Side-chain substitutions in a minibinder against a bacterial outer membrane barrel

The outer wall of a β-barrel offers a binder a broad, largely hydrophobic surface, broken by a few polar groups and edged by loops. A partner must cover the greasy side chains while leaving no buried polar group unsatisfied. We examined this problem with a 70-residue minibinder directed at a bacterial outer membrane beta-barrel domain-containing protein. All structures and binding outcomes here were computed predictions, and none was measured.

Target sequence: MEIRTLKKISASLSLLFLLAAASVGSTQNSQPVHELFPYTGFYAPDRFQNSLNFGVRYEYHFEQRLSFGATLGFASAGQDYFQQLGLPAPEQGSSTVIYYNGRVTHSRPIGSVIPYVTAGLGVTRQHSESNLTLSIGIGTKFPIGKTTYLRYEINDHIFSSGQGNNSWTNNNIEVALGVSFFLR

Starting binder sequence: DSFYDDYDEDDDEDAIVFVSLQLELLIDIAAGKNAKEALRKLVALHVVVVFFYDDDDDDDFPFFRRARRR

Co-folded model of the target and the binder:
Amino acid sequence: MEIRTLKKISASLSLLFLLAAASVGSTQNSQPVHELFPYTGFYAPDRFQNSLNFGVRYEYHFEQRLSFGATLGFASAGQDYFQQLGLPAPEQGSSTVIYYNGRVTHSRPIGSVIPYVTAGLGVTRQHSESNLTLSIGIGTKFPIGKTTYLRYEINDHIFSSGQGNNSWTNNNIEVALGVSFFLR
Amino acid sequence: DSFYDDYDEDDDEDAIVFVSLQLELLIDIAAGKNAKEALRKLVALHVVVVFFYDDDDDDDFPFFRRARRR
Repeated sequence: MEIRTLKKISASLSLLFLLAAASVGSTQNSQPVHELFPYTGFYAPDRFQNSLNFGVRYEYHFEQRLSFGATLGFASAGQDYFQQLGLPAPEQGSSTVIYYNGRVTHSRPIGSVIPYVTAGLGVTRQHSESNLTLSIGIGTKFPIGKTTYLRYEINDHIFSSGQGNNSWTNNNIEVALGVSFFLR
Repeated sequence: DSFYDDYDEDDDEDAIVFVSLQLELLIDIAAGKNAKEALRKLVALHVVVVFFYDDDDDDDFPFFRRARRR
């Protein structure tokens, strides 16, 4: 049984509990707000240079300041290595990083600007290895339309590599920029 | 039609200060000058704002005067 499978089960149970709690606690409003955040940006792993990333986050706003969400992201590790050297850059097989998580976000509106903090658990998959990953981050949403926000987010993806007595912690920094779309 | 209409704060000056501080820190990060320290400050700014900054935290209603203030 992989840690990925255990984490998906845990994230699913957390979502079900939050949906049930939202139904009871917000019967008067009873309308969750859905948010989709397609993004692109940079992924800065400890062991190699910046690479482009892209992905999507989904958030389920069951309160004014709290949401439960999920992330699926991709980073193309190793591309920036050749660009930094100024060489012709042959792509060698796939150096793709895939990460996904469930997360909780606490937002605090200040006027029309919405700073937030977020934390989550999930998996980072590199080179066919899957690692349990804690993510923590911050971000801000800036209104650009009635239902759209320009949004950036910076996350630290924390996971252990290695086995046995010789394990070590990675801190892969994700920078995301994009537009959030709020759906009824 | 805005999902954040009921979050309309009655003091946009705090928003301007927050955005200005955030922008300054983001510029420092992009320029590479003390980028780790600027990132730490940006994280701390968000944590403080989200969890601790609100001189009207018990007044979580927007510009509706609800019991004025206190």

The modelled binder laid two helices against the barrel strands, with a loop at either end. Each variant was built on, and compared with, the best design up to that point, the running best. Substitutions always refer to binder residues.

Our calculations indicated that the loop substitutions F3→Y and D57→E were roughly neutral toward complex formation. F3 had packed against target V33, F182 and R184, whereas the more polar tyrosine only grazed target K146 in a shifted pose. D57's salt bridge to target R108 also vanished. The contacts did not explain why these losses cost so little, and the starting design was retained.

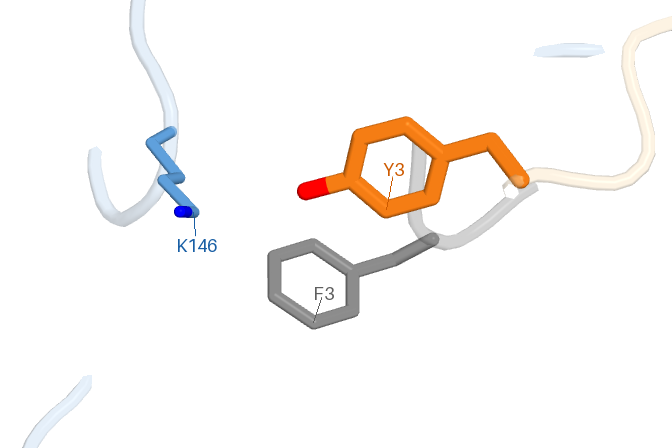
F3→Y near target K146, with the old binder laid onto the new pose; in close-ups, old side chains are gray, new ones orange and target residues blue. Only one of the repeated predictions is pictured each time, with dashes for its possible hydrogen bonds; the discussion ignores those that don't recur across predictions.

Introduced together, Y7→L and L26→F were predicted to impair binding. In the N-terminal loop, leucine kept the tyrosine's contact with target P109 and added G111 and S112. In helix 1, phenylalanine met target Y152 as leucine had. With no partner lost, the contacts left the decline unexplained.

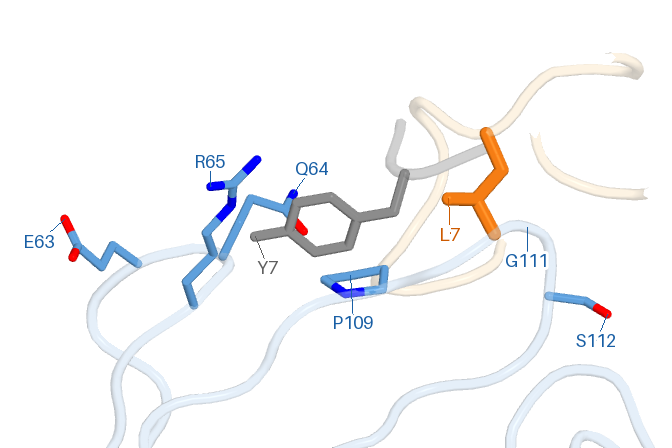
Y7→L with target E63, Q64, R65, P109, G111 and S112.

The S2→A variant matched the running best in predicted binding. Removing this loop hydroxyl ended faint contacts with target K146 and Y149. Binder Y4 also left target Y149, while binder D55 gained a salt bridge to target R65, perhaps in compensation.

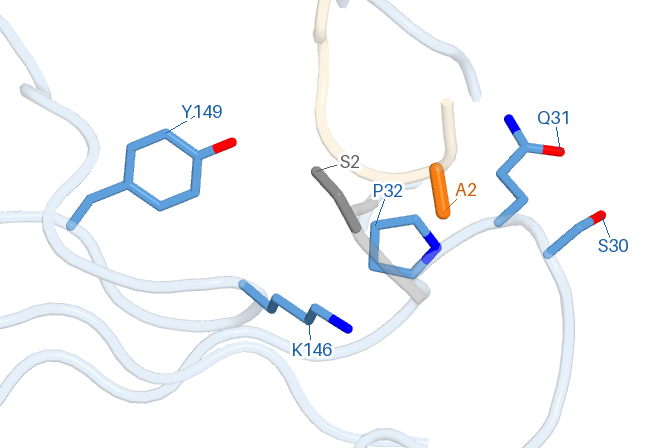
S2→A with target S30, Q31, P32, K146 and Y149.

The helix 2 pair V43→A and H46→K strongly disfavored complex formation in our calculations, leaving no reliable pose. V43 had only brushed target I138. H46, however, had packed against target P115, I138 and G139 and hydrogen-bonded to T140 and the G139 backbone. A flexible, charged lysine probably could not replace that compact ring, although the substitutions were not tested separately.

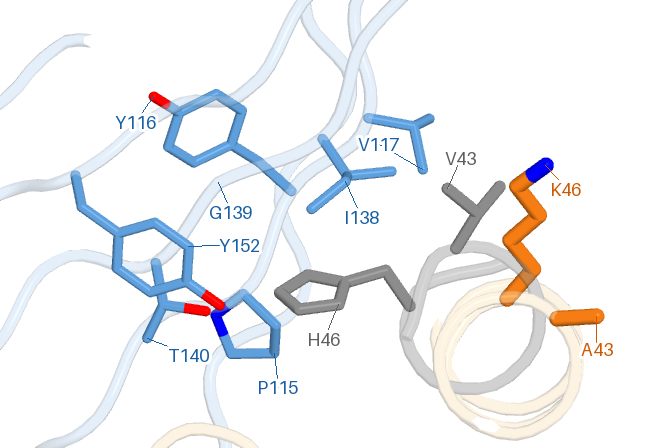
H46→K and V43→A laid onto the earlier pose, with target P115, Y116, V117, I138, G139, T140 and Y152.

Combining F3→Y with D12→E had little predicted effect on binding. The tyrosine found no lasting partner, but the longer acid in helix 1 turned a glancing contact into a hydrogen bond with target S112. Binder D54 also paired with target R65. Gains and losses may have cancelled.

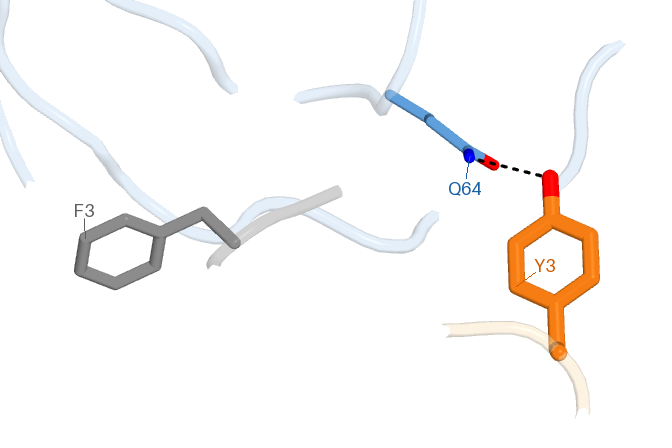
F3→Y near target Q64, with the old binder laid onto the new pose.

The D11→E variant was predicted to outperform the starting design and became the running best. This helix 1 aspartate had made no persistent contact, whereas glutamate, one methylene longer, just reached target I110 and G111. The pose shifted and binder Y4 lost target Y149. So light a new contact hardly explained the gain, which may have come from the repositioning.

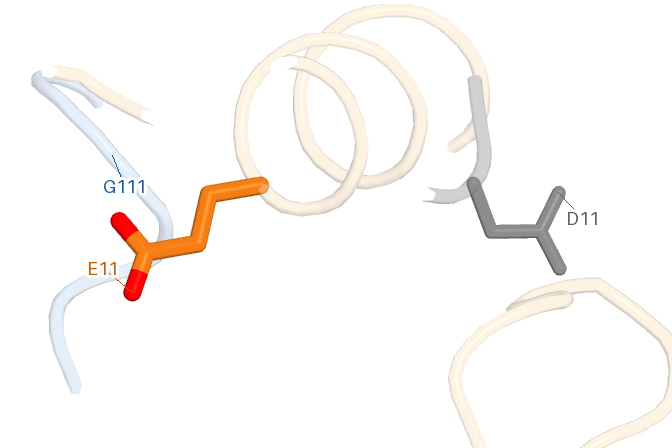
D11→E near target G111, with the old binder laid onto the new pose.

Calculations showed that D12→E with Q22→E, both in helix 1, favored complex formation, and the pair was carried forward. Where D12 had lacked a partner, E12 packed against target G111 and hydrogen-bonded to the side chain and backbone of S112. E22 preserved the glutamine's packing and hydrogen bonds with target T140 and Y152, whose hydroxyls suit a carboxylate acceptor. As the pose moved, binder F3 gained target H61 and Q64, binder Y4 regained Y149, and binder V50 lost P115. Neither substitution could be credited alone.

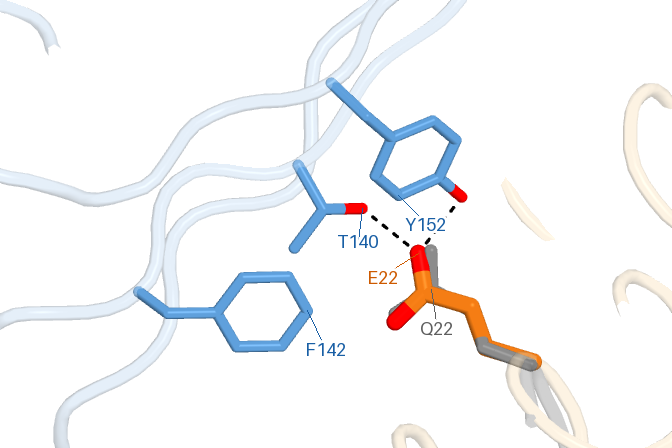
Q22→E with target T140, F142 and Y152.

When introduced into this binder, I16→R in helix 1 and F61→P in the C-terminal loop left predicted binding about the same. Neither position engaged the target before or after. Binder E11 lost its packing on target I110 and a salt bridge it had acquired with R108, suggesting that both were dispensable.

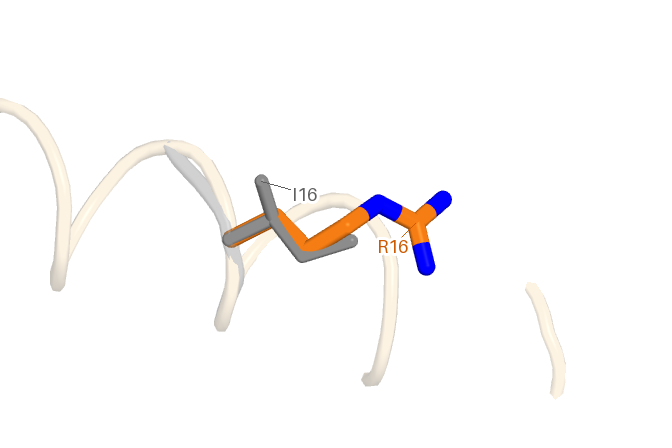
I16→R, with no target residue close enough to be drawn.

The variant carrying Y7→N and E11→M underperformed the running best in the model. The small, polar asparagine gave up Y7's packing on target G111 and S112. Methionine lay against target I110 and G111 but could not reproduce E11's salt bridge to R108 or its hydrogen bond to the G111 backbone. The pose shifted, and binder F3 left target V33, H61 and Q64, so the damage may have spread along the loop.

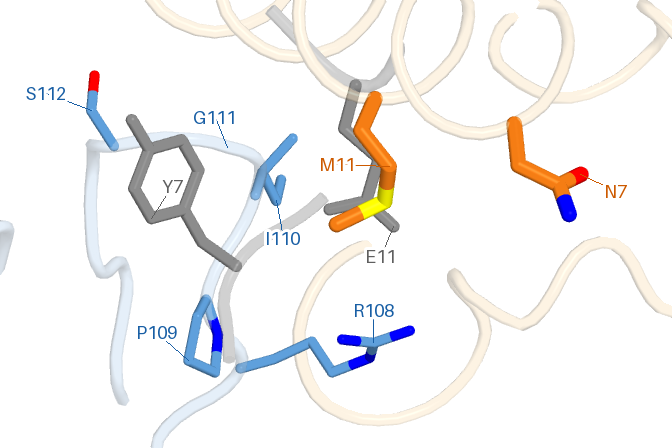
E11→M and Y7→N with target R108, P109, I110, G111 and S112.

Our calculations indicated that A15→L in helix 1 with V50→I in helix 2 disfavored complex formation. A15 had rested on target I110, but leucine met V113 instead. Isoleucine kept the valine's contacts with target H106, R108, Y116 and V117. Added bulk at either site may have displaced the binder, whose F3 again lost target V33, H61 and Q64.

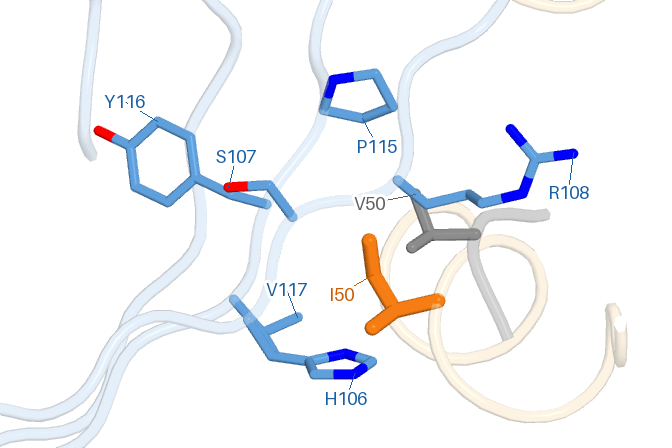
V50→I with target H106, S107, R108, P115, Y116 and V117, the old binder laid onto the new pose.

The loop substitutions D1→S and F61→V had no appreciable effect on predicted binding. Residue 1 still skimmed target K146, trading N29 for R184, and residue 61 stayed clear of the target. Binder F18 lost target I110 without evident cost.

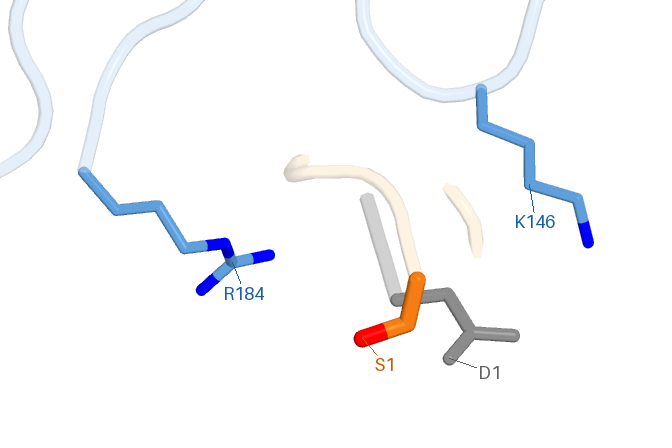
D1→S with target K146 and R184.

With S2→N and E11→L, the binder fell below the running best in computed binding. Asparagine gained a hydrogen bond to target Y149, which serine had only grazed. Leucine, however, made slight contact with target I110 and G111 and none of the glutamate's polar interactions. As with methionine, a nonpolar residue 11 may have suited this loop edge poorly, though neither was tested alone.

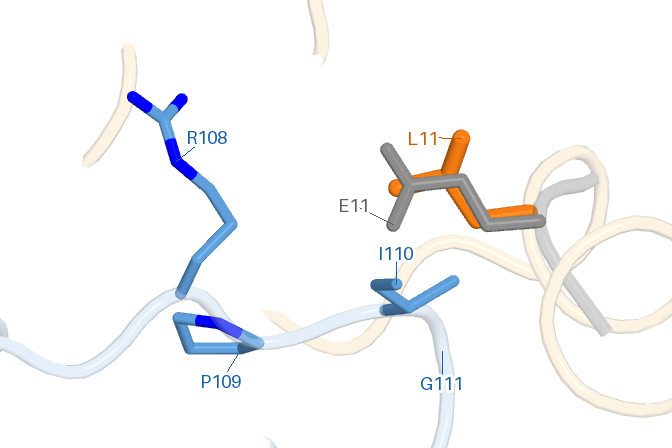
E11→L with target R108, P109, I110 and G111.

Together, F3→I and L26→Y were calculated to disfavor complex formation. Isoleucine retained target H61 and F182 but lost V33 and Q64, including a hydrogen bond from the binder backbone to Q64. Tyrosine abandoned L26's packing on target Y152. Both aromatic replacements of L26 thus accompanied a decline, hinting that leucine fitted better, although each came with another substitution.

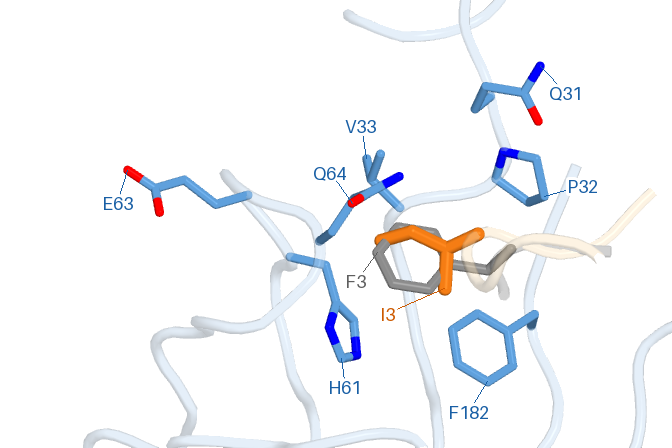
F3→I with target Q31, P32, V33, H61, E63, Q64 and F182.

On its own, D59→A was predicted to leave binding essentially unchanged. Neither side chain held a contact with the target, so this C-terminal loop charge appeared unnecessary.

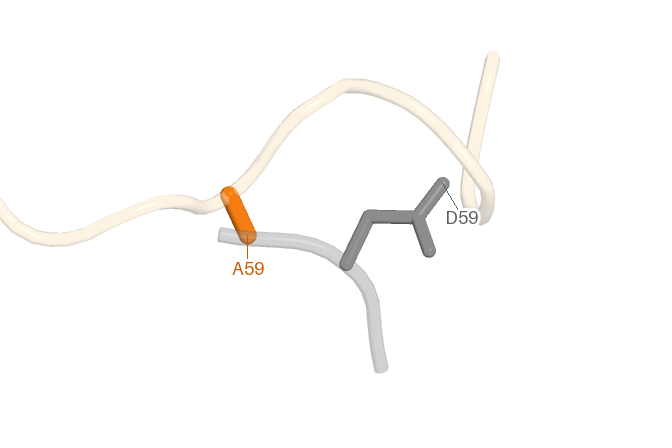
D59→A, with the old binder laid onto the new pose and no target residue close enough to be drawn.

The variant with D5→P and D8→T surpassed the running best in predicted binding and replaced it. D5 had glanced off target N29 and Q64, whereas proline packed against Q64. Threonine dropped D8's faint contact with target G111. Proline may have stiffened the N-terminal loop, or shedding two charges may have helped. The gain came even though binder E11 lost its interactions with target R108, I110 and G111.

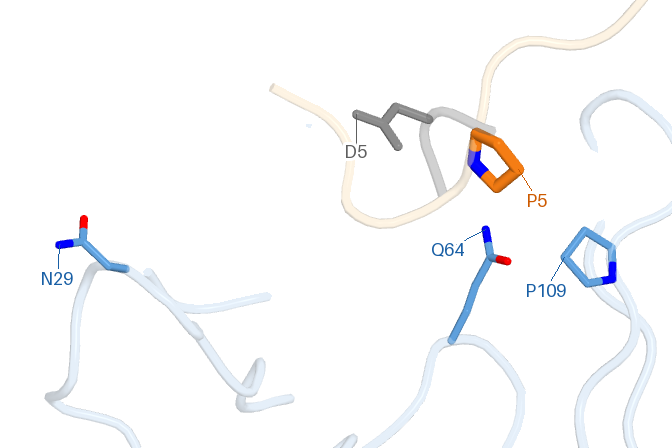
D5→P with target N29, Q64 and P109.

Our calculations found V50→A about neutral toward complex formation, and it was not retained. Valine had packed against target H106, R108, P115, Y116 and V117. Alanine kept V117 and hydrogen-bonded to H106 through its own backbone. Binder V43 lost target I138, but binder F18 and V49 gained target I110 and R108, respectively, possibly offsetting the smaller side chain.

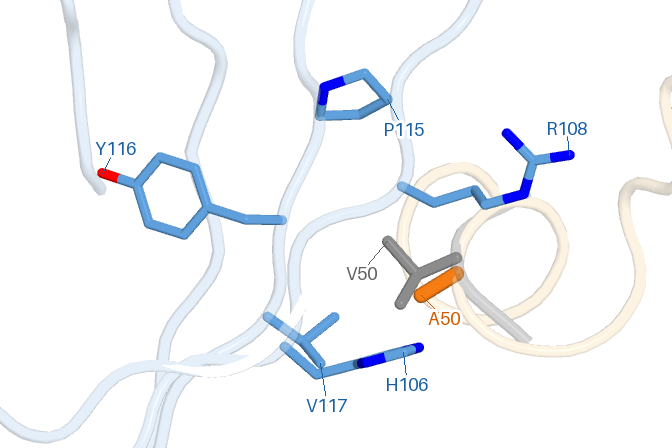
V50→A with target H106, R108, P115, Y116 and V117.

The best design overall carried D5→P, D8→T, D11→E, D12→E and Q22→E. It had a confidently modelled interface and was predicted to bind far better than the starting design.

Final binder sequence: DSFYPDYTEDEEEDAIVFVSLELELLIDIAAGKNAKEALRKLVALHVVVVFFYDDDDDDDFPFFRRARRR

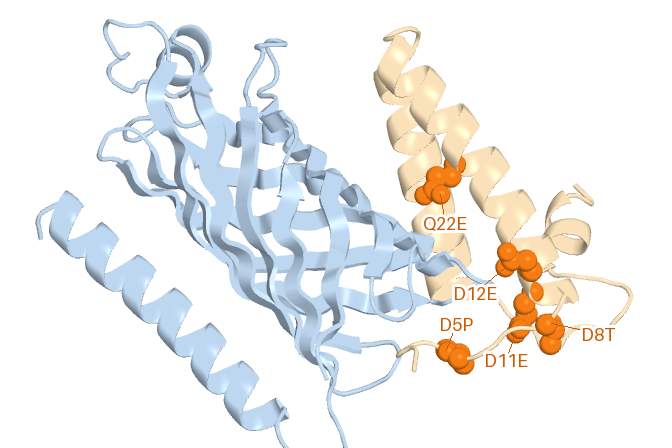
The final complex, with the target pale blue, the binder pale orange and side chains that differ from the start as orange spheres.

The predictions favored a nonpolar interface with a few well-placed polar groups. At its centre, binder H46 hydrogen-bonded to target G139 and T140, and E22 to T140 and Y152. Around them, binder F18, V19, L39, L42, V49 and F51 covered the hydrophobic strands, although these positions were never varied. At the edge, binder F3 and Y4 lay against target F182, P5 against Q64, and Y7 and E12 against the loop bearing S112. Glutamate was preferred at binder position 11, though its individual contacts came and went, while valine or alanine served at position 50.

The predictions argued most strongly against lysine at binder position 46 combined with alanine at 43. They also cautioned against aromatics at 26, nonpolar residues at 11, replacing Y7, isoleucine at 3, and enlarging 15 and 50 together, with the caveat that all were tested in pairs. Binder positions 1, 16, 59 and 61 made little contact and tolerated the substitutions tried.